Antibody Fv mutants against Legionella pneumophila ribonuclease H

The target is ribonuclease H from Legionella pneumophila: MKVEIYTDGACKGNPGPGGWGVLLRYNGREKTLHGGEAQTTNNRMELMAAIKGLEALKRPCEVDLYTDSQYLQQGMKEWIKTWKRNGWRNSKKELVKNAELWKSLDNLASIHNIHWHWVKGHSGHLENDLVDALANLGIEELS

The starting Fv, numbered sequentially along each chain, is: VH: QVQLQESGPGLVKPSETLSLTCTVSGFSMSGSNWHWVRQAPGKGLEWLGVIDYGGDTTYNTPFTSRLTISVDTSKNQFSLKLSSVTAADTAVYYCARGRAMFFDHWGQGTLVTVSS VL: EIVLTQSPDFQSVTPKEKVTITCRASQSINIFLHWYQQKPDQSPKLLIKHAKTLASGIPSRFSGSGSGTDFTLTINSLEAEDAATYYCQQNDDGVTTFGQGTKLEIK

Computed backbone of the complex, before any changes:
């Protein structure tokens, strides 16, 4: 069973009001999710979008996940291996930022077979436009 | 580029089955959902139903007993059968591609007249 | 089922004037409202997606606004080529509905 997941995070300020958006597609059928957080960061919203998209799956899936987050890319490609071995700590022996979200994402990656697609932010692509609009809707709903 | 082309008989007799095929070219069907929409002369757009790549359908409620939408992925086609037609089924029939909750590509439309 | 009600059904309009068409949903559809233009004997053409986002190649005199239940399509300096029928559309869990249409004619 193969699912496409498109994600985006947005934030006004750092920290500030933020939102996240998700599009799930299976065999062409589509479902959307969105949400917001009053005091957050763009990186936290990018992680939240990926987590919420994967949590929406009712069973283990093969997933094509699309994101423009370099933070998520670096974490999943490089940092997470070291973090799992050292108890989620940075070089100063402190818990890494967003450790709870990274742990959730790692668990979801053990359940699902995730193919990560690291894309550039790009106006004019249907899915990117939608998840950007959903992330901004999440911010708007906070007021 | 994605192109959609409706084909089928332009004249169908009452009580018979209207049968149309939409041929999709320039694109794989697997990432989209596939719709039939019709428009009676002088009237508005009426959504008939959707099929996904796996063959799952959703039909507009008035049509659930008469409408069958099917997909043939080996031919890049999806089809419409509407049984027991009457003059009220005379319309231009469009196929359309759905992505991101809207229709980004439409066929030219084909007029089907239901008449004795 | 979500019902979309457009207003007006018909409007005779003067070139260069501002035109406003409304679409009201029977329940909240968030931002999932889209606008199409249809000229005689042509297929519908996407104008605006997700309430406010202009589709590729659409002139900037077209704009959309709204969220929830109330949506507006605006044409800011009508041109003769804008004489057409306009439809709003939504999708909820795979079920699509259209508004009944708004026909614009040039005086």
């Amino acid at each position: 069973m193969k699912v496409e997941i498109y994600t985006d995070g947005a934030c006004k300020g750092n920290p500030g009001p933020g939102g996240w958006g998700v599009l799930l597609r299976y065999n062409g059928r589509e479902k959307t999710l969105h949400g917001g957080e009053a005091q957050t960061t763009n990186n936290r919203m990018e992680l939240m979008a990926a987590i919420k998209g994967l949590e929406a799956l009712k069973r283990p899936c093969e997933v094509d996940l699309y994101t423009d987050s370099q933070y998520l890319q670096q974490g999943m490609k490089e940092w997470i291996k070291t973090w799992k071995r050292n108890g989620w700590r940075n070089s100063k022996k402190e818990l890494v930022k967003n450790a709870e979200l990274w742990k959730s994402l790692d668990n979801l990656a053990s359940i699902h077979n995730i193919h990560w697609h690291w894309v550039k932010g790009h106006s004019g692509h249907l899915e990117n436009d939608l998840v950007d609009a959903l992330a901004n809707l999440g911010i708007e709903e906070l007021s | 580029q994605v192109q959609l082309q409706e084909s089928g008989p332009g004249l169908v007799k009452p009580s018979e089955t209207l049968s149309l095929t939409c041929t999709v070219s320039g694109f794989s069907m697997s990432g989209s959902n596939w719709h039939w929409v019709r428009q009676a002369p002088g009237k508005g757009l009426e959504w008939l139903g959707v099929i996904d790549y796996g063959g799952d359908t959703t039909y507009n409620t008035p049509f659930t007993s008469r409408l069958t939408i099917s997909v043939d992925t080996s031919k890049n086609q999806f089809s419409l059968k509407l049984s027991s037609v009457t003059a009220a089924d005379t319309a231009v029939y469009y196929c359309a591609r759905g992505r991101a909750m809207f229709f980004d590509h439409w066929g030219q439309g084909t007029l089907v007249t239901v008449s004795s | 089922e979500i019902v979309l009600t457009q207003s007006p059904d018909f409007q005779s309009v003067t070139p260069k004037e501002k035109v406003t068409i409304t679409c009201r949903a029977s329940q909240s559809i968030n931002i999932f409202l889209h606008w199409y233009q249809q000229k005689p004997d042509q297929s519908p053409k996407l104008l605006i997606k997700h309430a406010k986002t202009l589709a590729s190649g659409i002139p900037s005199r077209f704009s959309g606004s709204g969220s929830g239940t109330d949506f507006t399509l605006t044409i800011n300096s009508l041109e003769a080529e804008d004489a057409a029928t306009y439809y709003c559309q939504q999708n909820d869990d795979g079920v699509t509905t259209f508004g009944q249409g708004t026909k614009l004619e040039i005086k």

All structures and binding effects here are computed predictions, not experimental measurements.

Is the heavy Tyr53Lys mutant predicted to bind more strongly or more weakly than the starting design, which is the first template?

Result: Far more weakly. Heavy Tyr53 rests against target Asn27, and their backbones share a hydrogen bond. Lysine could supply the same backbone, so the aromatic ring probably matters, although the mutant has no reliable pose to confirm this.

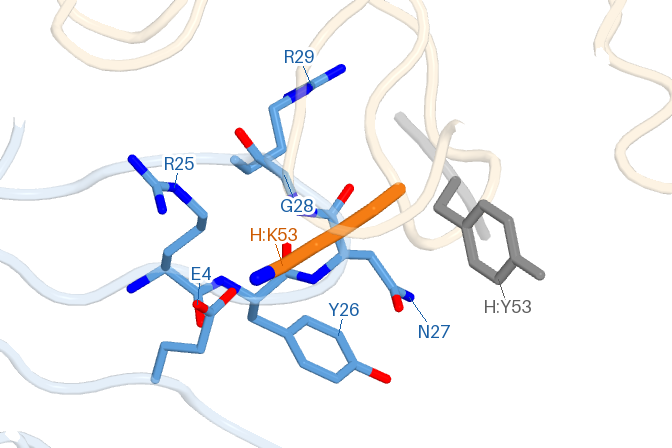
Heavy Tyr53Lys laid onto the template's pose, with the old side chain gray, the new one orange, and target Glu4 and Arg25 to Arg29 blue. Dashes in these pictures mark polar contacts in a single prediction; the discussion ignores those that don't recur across predictions.

Is the heavy Asn33His mutant worth pursuing for binding?

Result: No, it is predicted to bind far worse. Heavy Asn33 sits against target Gly28 and hydrogen-bonds to its backbone. The mutant cannot be placed with confidence, but a histidine ring may be too bulky for such a close approach.

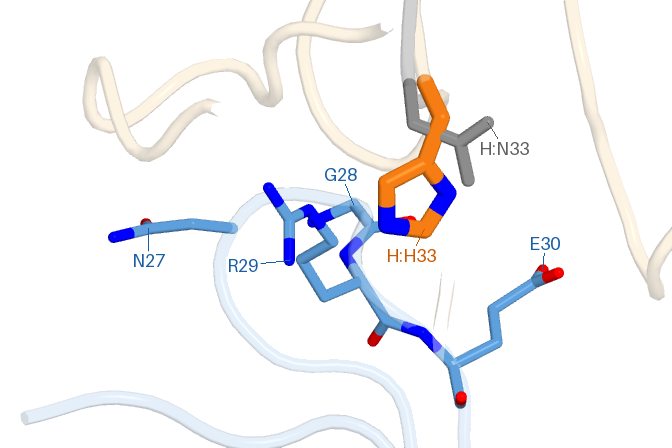
Heavy Asn33His laid onto the template's pose, beside target Asn27, Gly28, Arg29 and Glu30.

Is predicted binding worse or better with heavy Asn33Phe?

Result: Far worse. Phenylalanine's side chain cannot replace the hydrogen bond to target Gly28, and again no dependable pose emerges. Both ring substitutions suggest that this position suits a small polar residue.

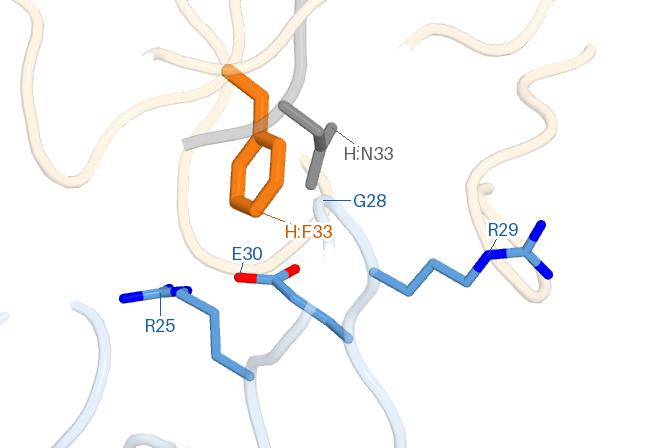
Heavy Asn33Phe with target Arg25, Gly28, Arg29 and Glu30.

Does light Lys52Arg favour or disfavour modelled binding?

Result: It favours binding, and this mutant becomes the template. Lysine only grazes target Glu140, whereas arginine forms a salt bridge with it, perhaps through its longer reach and broader charged group. Heavy Met101 loses contact with target Lys31.

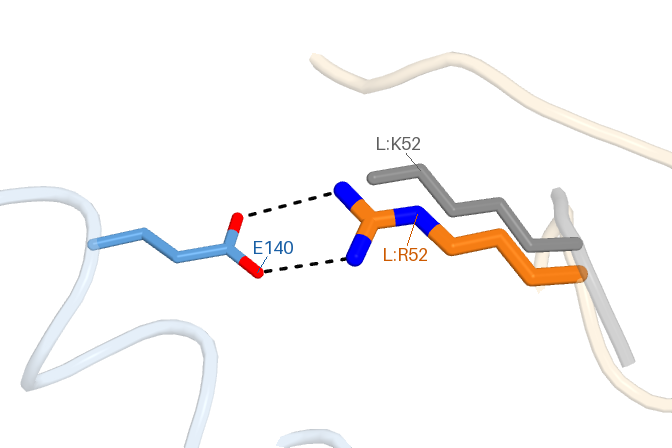
Light Lys52Arg with target Glu140.

How does heavy Asp52Glu rate for predicted binding?

Result: Very harmful, most likely. Heavy Asp52 lies against target Asn27 and Arg29. Glutamate keeps the charge, so its extra length may fit poorly against this turn, though the mutant's placement is too uncertain to show how.

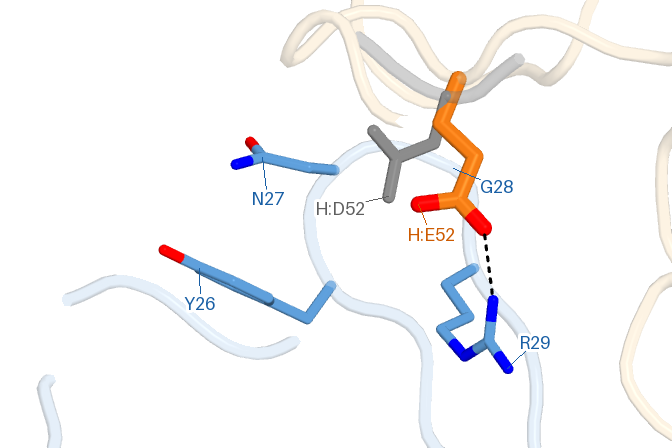
Heavy Asp52Glu with target Tyr26, Asn27, Gly28 and Arg29.

Is the light Ile31Met mutant expected to be a stronger or weaker binder than the template?

Result: A far weaker one. Light Ile31 fits against Ala133 and Leu137 on a target helix. Methionine is also nonpolar but yields no trustworthy pose, suggesting that isoleucine's compact, branched shape matters.

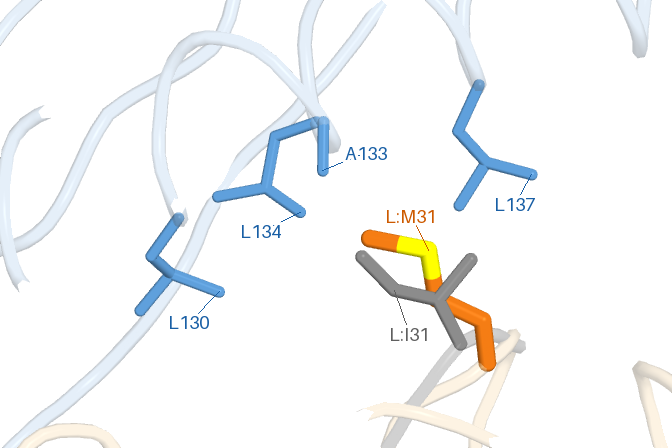
Light Ile31Met with target Leu130, Ala133, Leu134 and Leu137.

Is light Phe32Leu worth pursuing for binding?

Result: Yes, the mutant is predicted to bind far better and becomes the template. Phenylalanine presses against target Thr32, Leu130 and Leu134, while leucine only brushes the first two. Heavy Met101 regains target Lys31, and light Ile31 loses target Ala133. Reduced local contact does not itself explain the gain; possibly the smaller side chain relieves crowding.

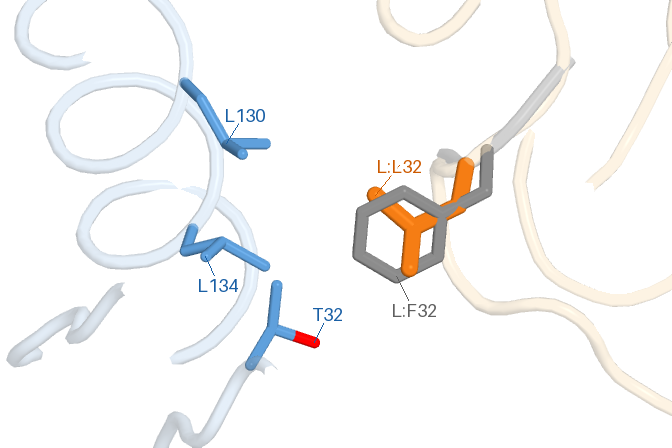
Light Phe32Leu with target Thr32, Leu130 and Leu134.

Is computed binding worse or better with heavy Arg99Tyr?

Result: Worse. Tyrosine still touches target Arg25 and Leu126 and removes a positive charge near Arg25, but the salt bridge to target Glu127 becomes a hydrogen bond. Light Ile31 also loses target Leu134 and Leu137. These losses seem to outweigh new contacts elsewhere, including hydrogen bonds from heavy Ser30 to target Gly28 and light Ser28 to target Glu140.

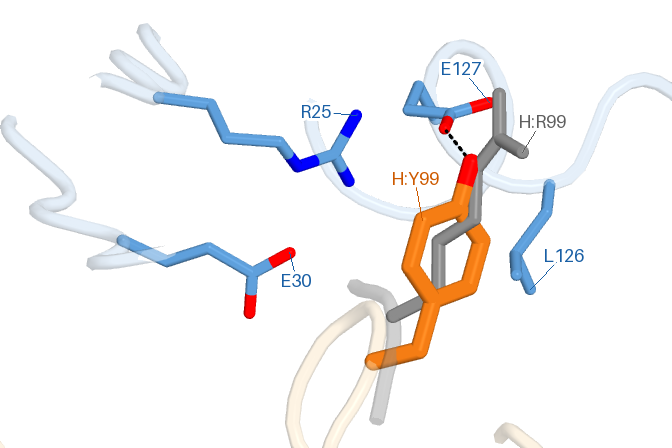
Heavy Arg99Tyr with target Arg25, Glu30, Leu126 and Glu127.

How does heavy Gly98Leu rate for predicted binding?

Result: Beneficial, most likely, and the mutation joins the template. Glycine has no consistent contact with the target, while leucine just reaches target Glu30. That touch explains little, but replacing a flexible glycine may steady heavy CDR3.

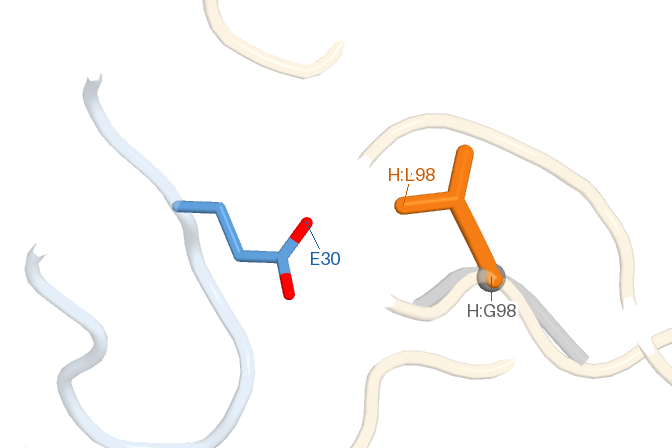
Heavy Gly98Leu with target Glu30.

Is the light Arg52Lys mutant predicted to be a stronger or weaker binder than the template?

Result: Neither; it is about equivalent, and arginine stays. The salt bridge to target Glu140 disappears, while heavy Asp56, Leu98 and Arg99 gain contacts with target Asn27, Glu30 and Ser123, respectively. These may compensate, so arginine's earlier advantage appears to depend on the surrounding design.

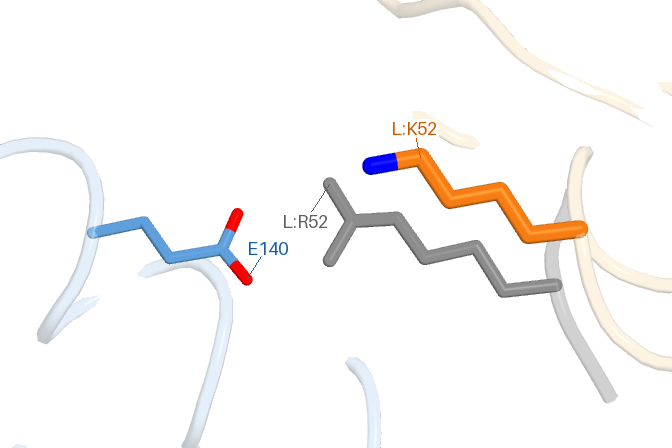
Light Arg52Lys with target Glu140.

Is heavy Ser32Ala worth pursuing for binding?

Result: Yes, the mutant is expected to bind better and becomes the template. Serine skims target Asn27 and Gly28, whereas alanine lightly touches target Arg25. The benefit may be indirect: heavy Asp52 gains a hydrogen bond to the backbone of target Asn27, heavy Asp56 meets that same residue, and heavy Leu98 settles against target Glu30.

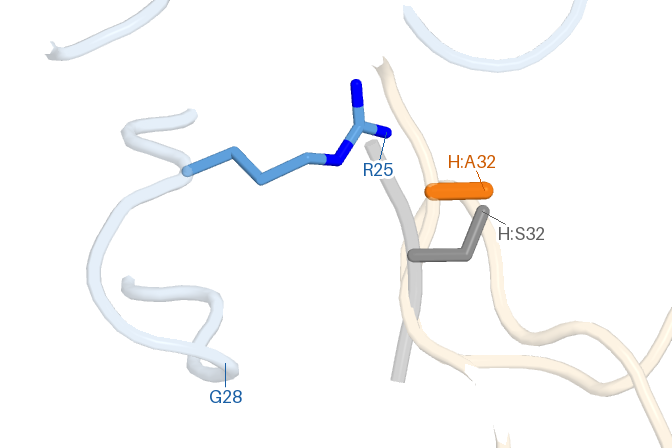
Heavy Ser32Ala with target Arg25 and Gly28.

Is modelled binding worse or better with heavy Asp56Leu?

Result: Neither; it is essentially unchanged, and the template keeps aspartate. Both side chains lie against target Asn27, so this contact seems not to need a charge. Heavy Asp52 loses its hydrogen bond to that residue without evident cost.

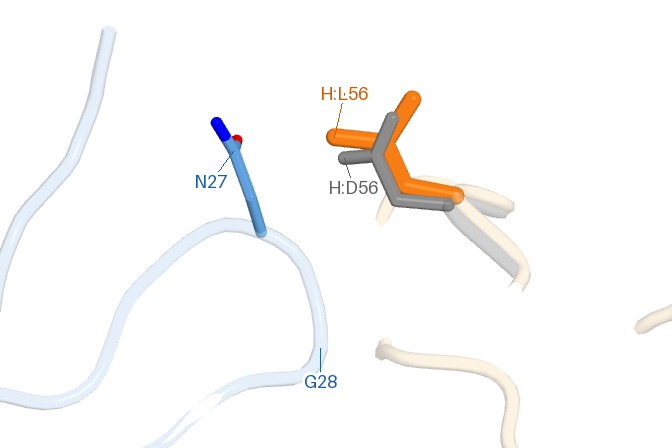
Heavy Asp56Leu with target Asn27 and Gly28.

Does light Ile31Tyr favour or disfavour predicted binding?

Result: It strongly disfavours binding. Tyrosine retains isoleucine's contacts with target Ala133, Leu134 and Leu137, adds Leu130, and hydrogen-bonds to the helix backbone. These contacts do not explain the drop. As with methionine, a longer side chain may suit this surface poorly.

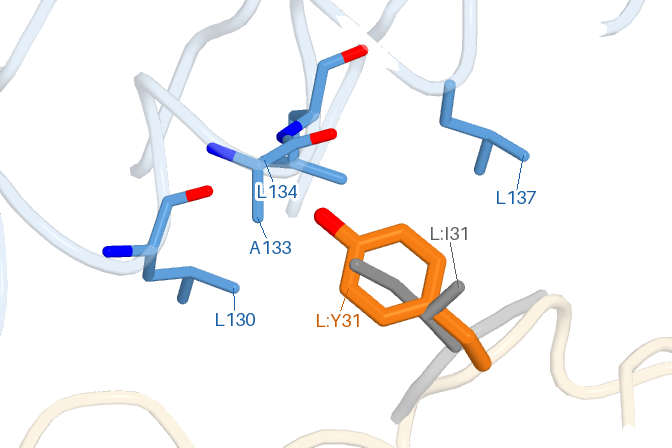
Light Ile31Tyr with target Leu130, Ala133, Leu134 and Leu137.

How does light Asn30Tyr rate for computed binding?

Result: Neutral, most likely, so asparagine stays. The side chain trades contact with target Leu137 for target His34, apparently an even exchange. Heavy Asp52 again loses its hydrogen bond to target Asn27.

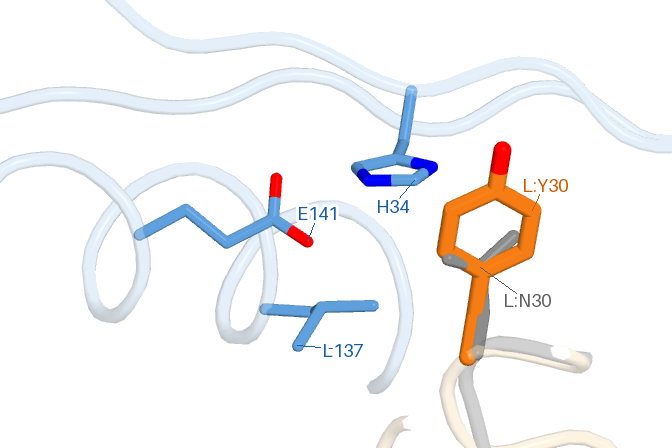
Light Asn30Tyr with target His34, Leu137 and Glu141.

Is the heavy Ala32Pro mutant expected to bind more strongly or more weakly than the template?

Result: Neither; it is comparable, and alanine stays. Proline gives up the faint contact with target Arg25, and heavy Gly31 loses its backbone hydrogen bond to that residue. Neither interaction appears essential.

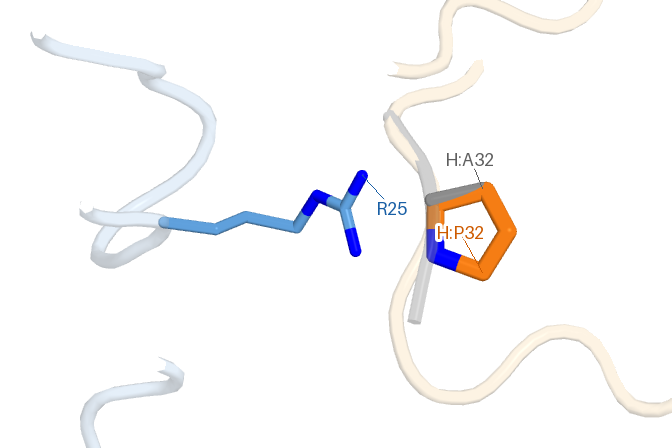
Heavy Ala32Pro with target Arg25.

Is heavy Asp52Lys worth pursuing for binding?

Result: No, predicted binding is far worse. In this template, aspartate hydrogen-bonds to the backbone of target Asn27 and Gly28. Lysine touches target Gly28 and Arg29 but loses those bonds and brings a positive charge near Arg29, probably causing repulsion. Heavy Asp56, Leu98 and Ala100 also lose contacts. Since glutamate fares badly too, length probably matters alongside charge.

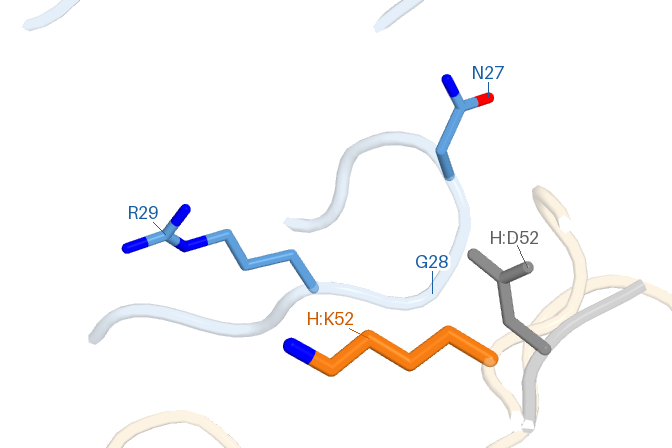
Heavy Asp52Lys, with the template laid onto the mutant's pose, beside target Asn27, Gly28 and Arg29.

Is predicted binding worse or better with light Leu32Ile?

Result: Neither; it is about the same, and leucine stays. Leucine now rests on target Thr32, while isoleucine grazes target Thr32 and Leu130. Heavy Met101 gains target Lys31, and heavy Asp52 loses its hydrogen bond to target Asn27. Either medium-sized aliphatic residue seems to fit.

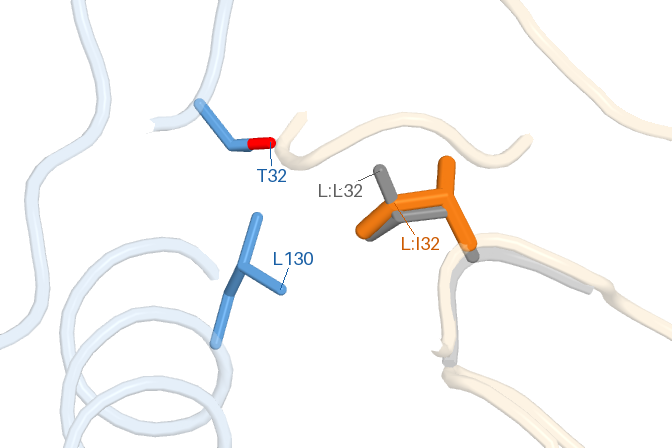
Light Leu32Ile with target Thr32 and Leu130.

The best design carries heavy Ser32Ala + heavy Gly98Leu + light Phe32Leu + light Lys52Arg. It is predicted to bind far better than the start, with a confidently modelled interface.

Its sequence is: VH: QVQLQESGPGLVKPSETLSLTCTVSGFSMSGANWHWVRQAPGKGLEWLGVIDYGGDTTYNTPFTSRLTISVDTSKNQFSLKLSSVTAADTAVYYCARLRAMFFDHWGQGTLVTVSS VL: EIVLTQSPDFQSVTPKEKVTITCRASQSINILLHWYQQKPDQSPKLLIKHARTLASGIPSRFSGSGSGTDFTLTINSLEAEDAATYYCQQNDDGVTTFGQGTKLEIK

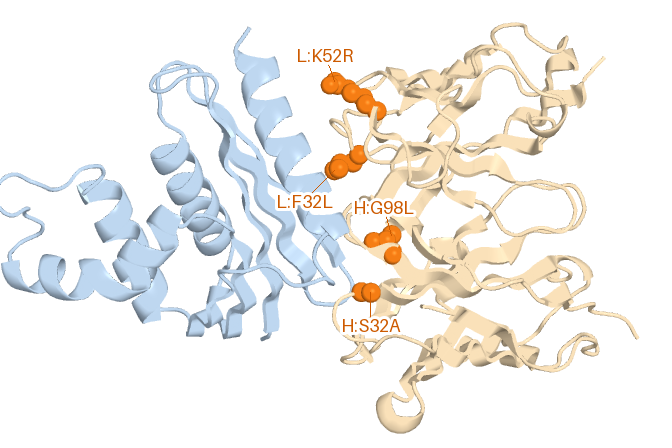
The final complex, with the target pale blue, the binder pale orange and side chains that differ from the start as orange spheres.

At the target's Asn27 to Arg29 turn, the predictions favour short polar side chains, heavy Asn33 and Asp52. They also favour tyrosine over lysine at heavy 53, although its starting contact is absent from the final model. Heavy CDR3 spans two parts of the target: the backbones of heavy Ala100 and Met101 hydrogen-bond to target Glu30, while heavy Arg99 touches target Leu126 and pairs with Glu127. Leucine at heavy 98 and alanine or proline at heavy 32 are preferred, possibly for indirect reasons.

Along the target helix, the predictions favour isoleucine at light 31 and leucine or isoleucine at light 32. Light Lys49 and Arg52 pair with target Asp129 and Glu140, though lysine serves equally at light 52 in a later template. Heavy 56 and light 30 each tolerate the replacement tried.

The predictions argue against rings at heavy 33, longer side chains at heavy 52 or light 31, phenylalanine at light 32, and trading heavy Arg99 for tyrosine. On this target, a well-fitting side chain appears to matter more than added contact.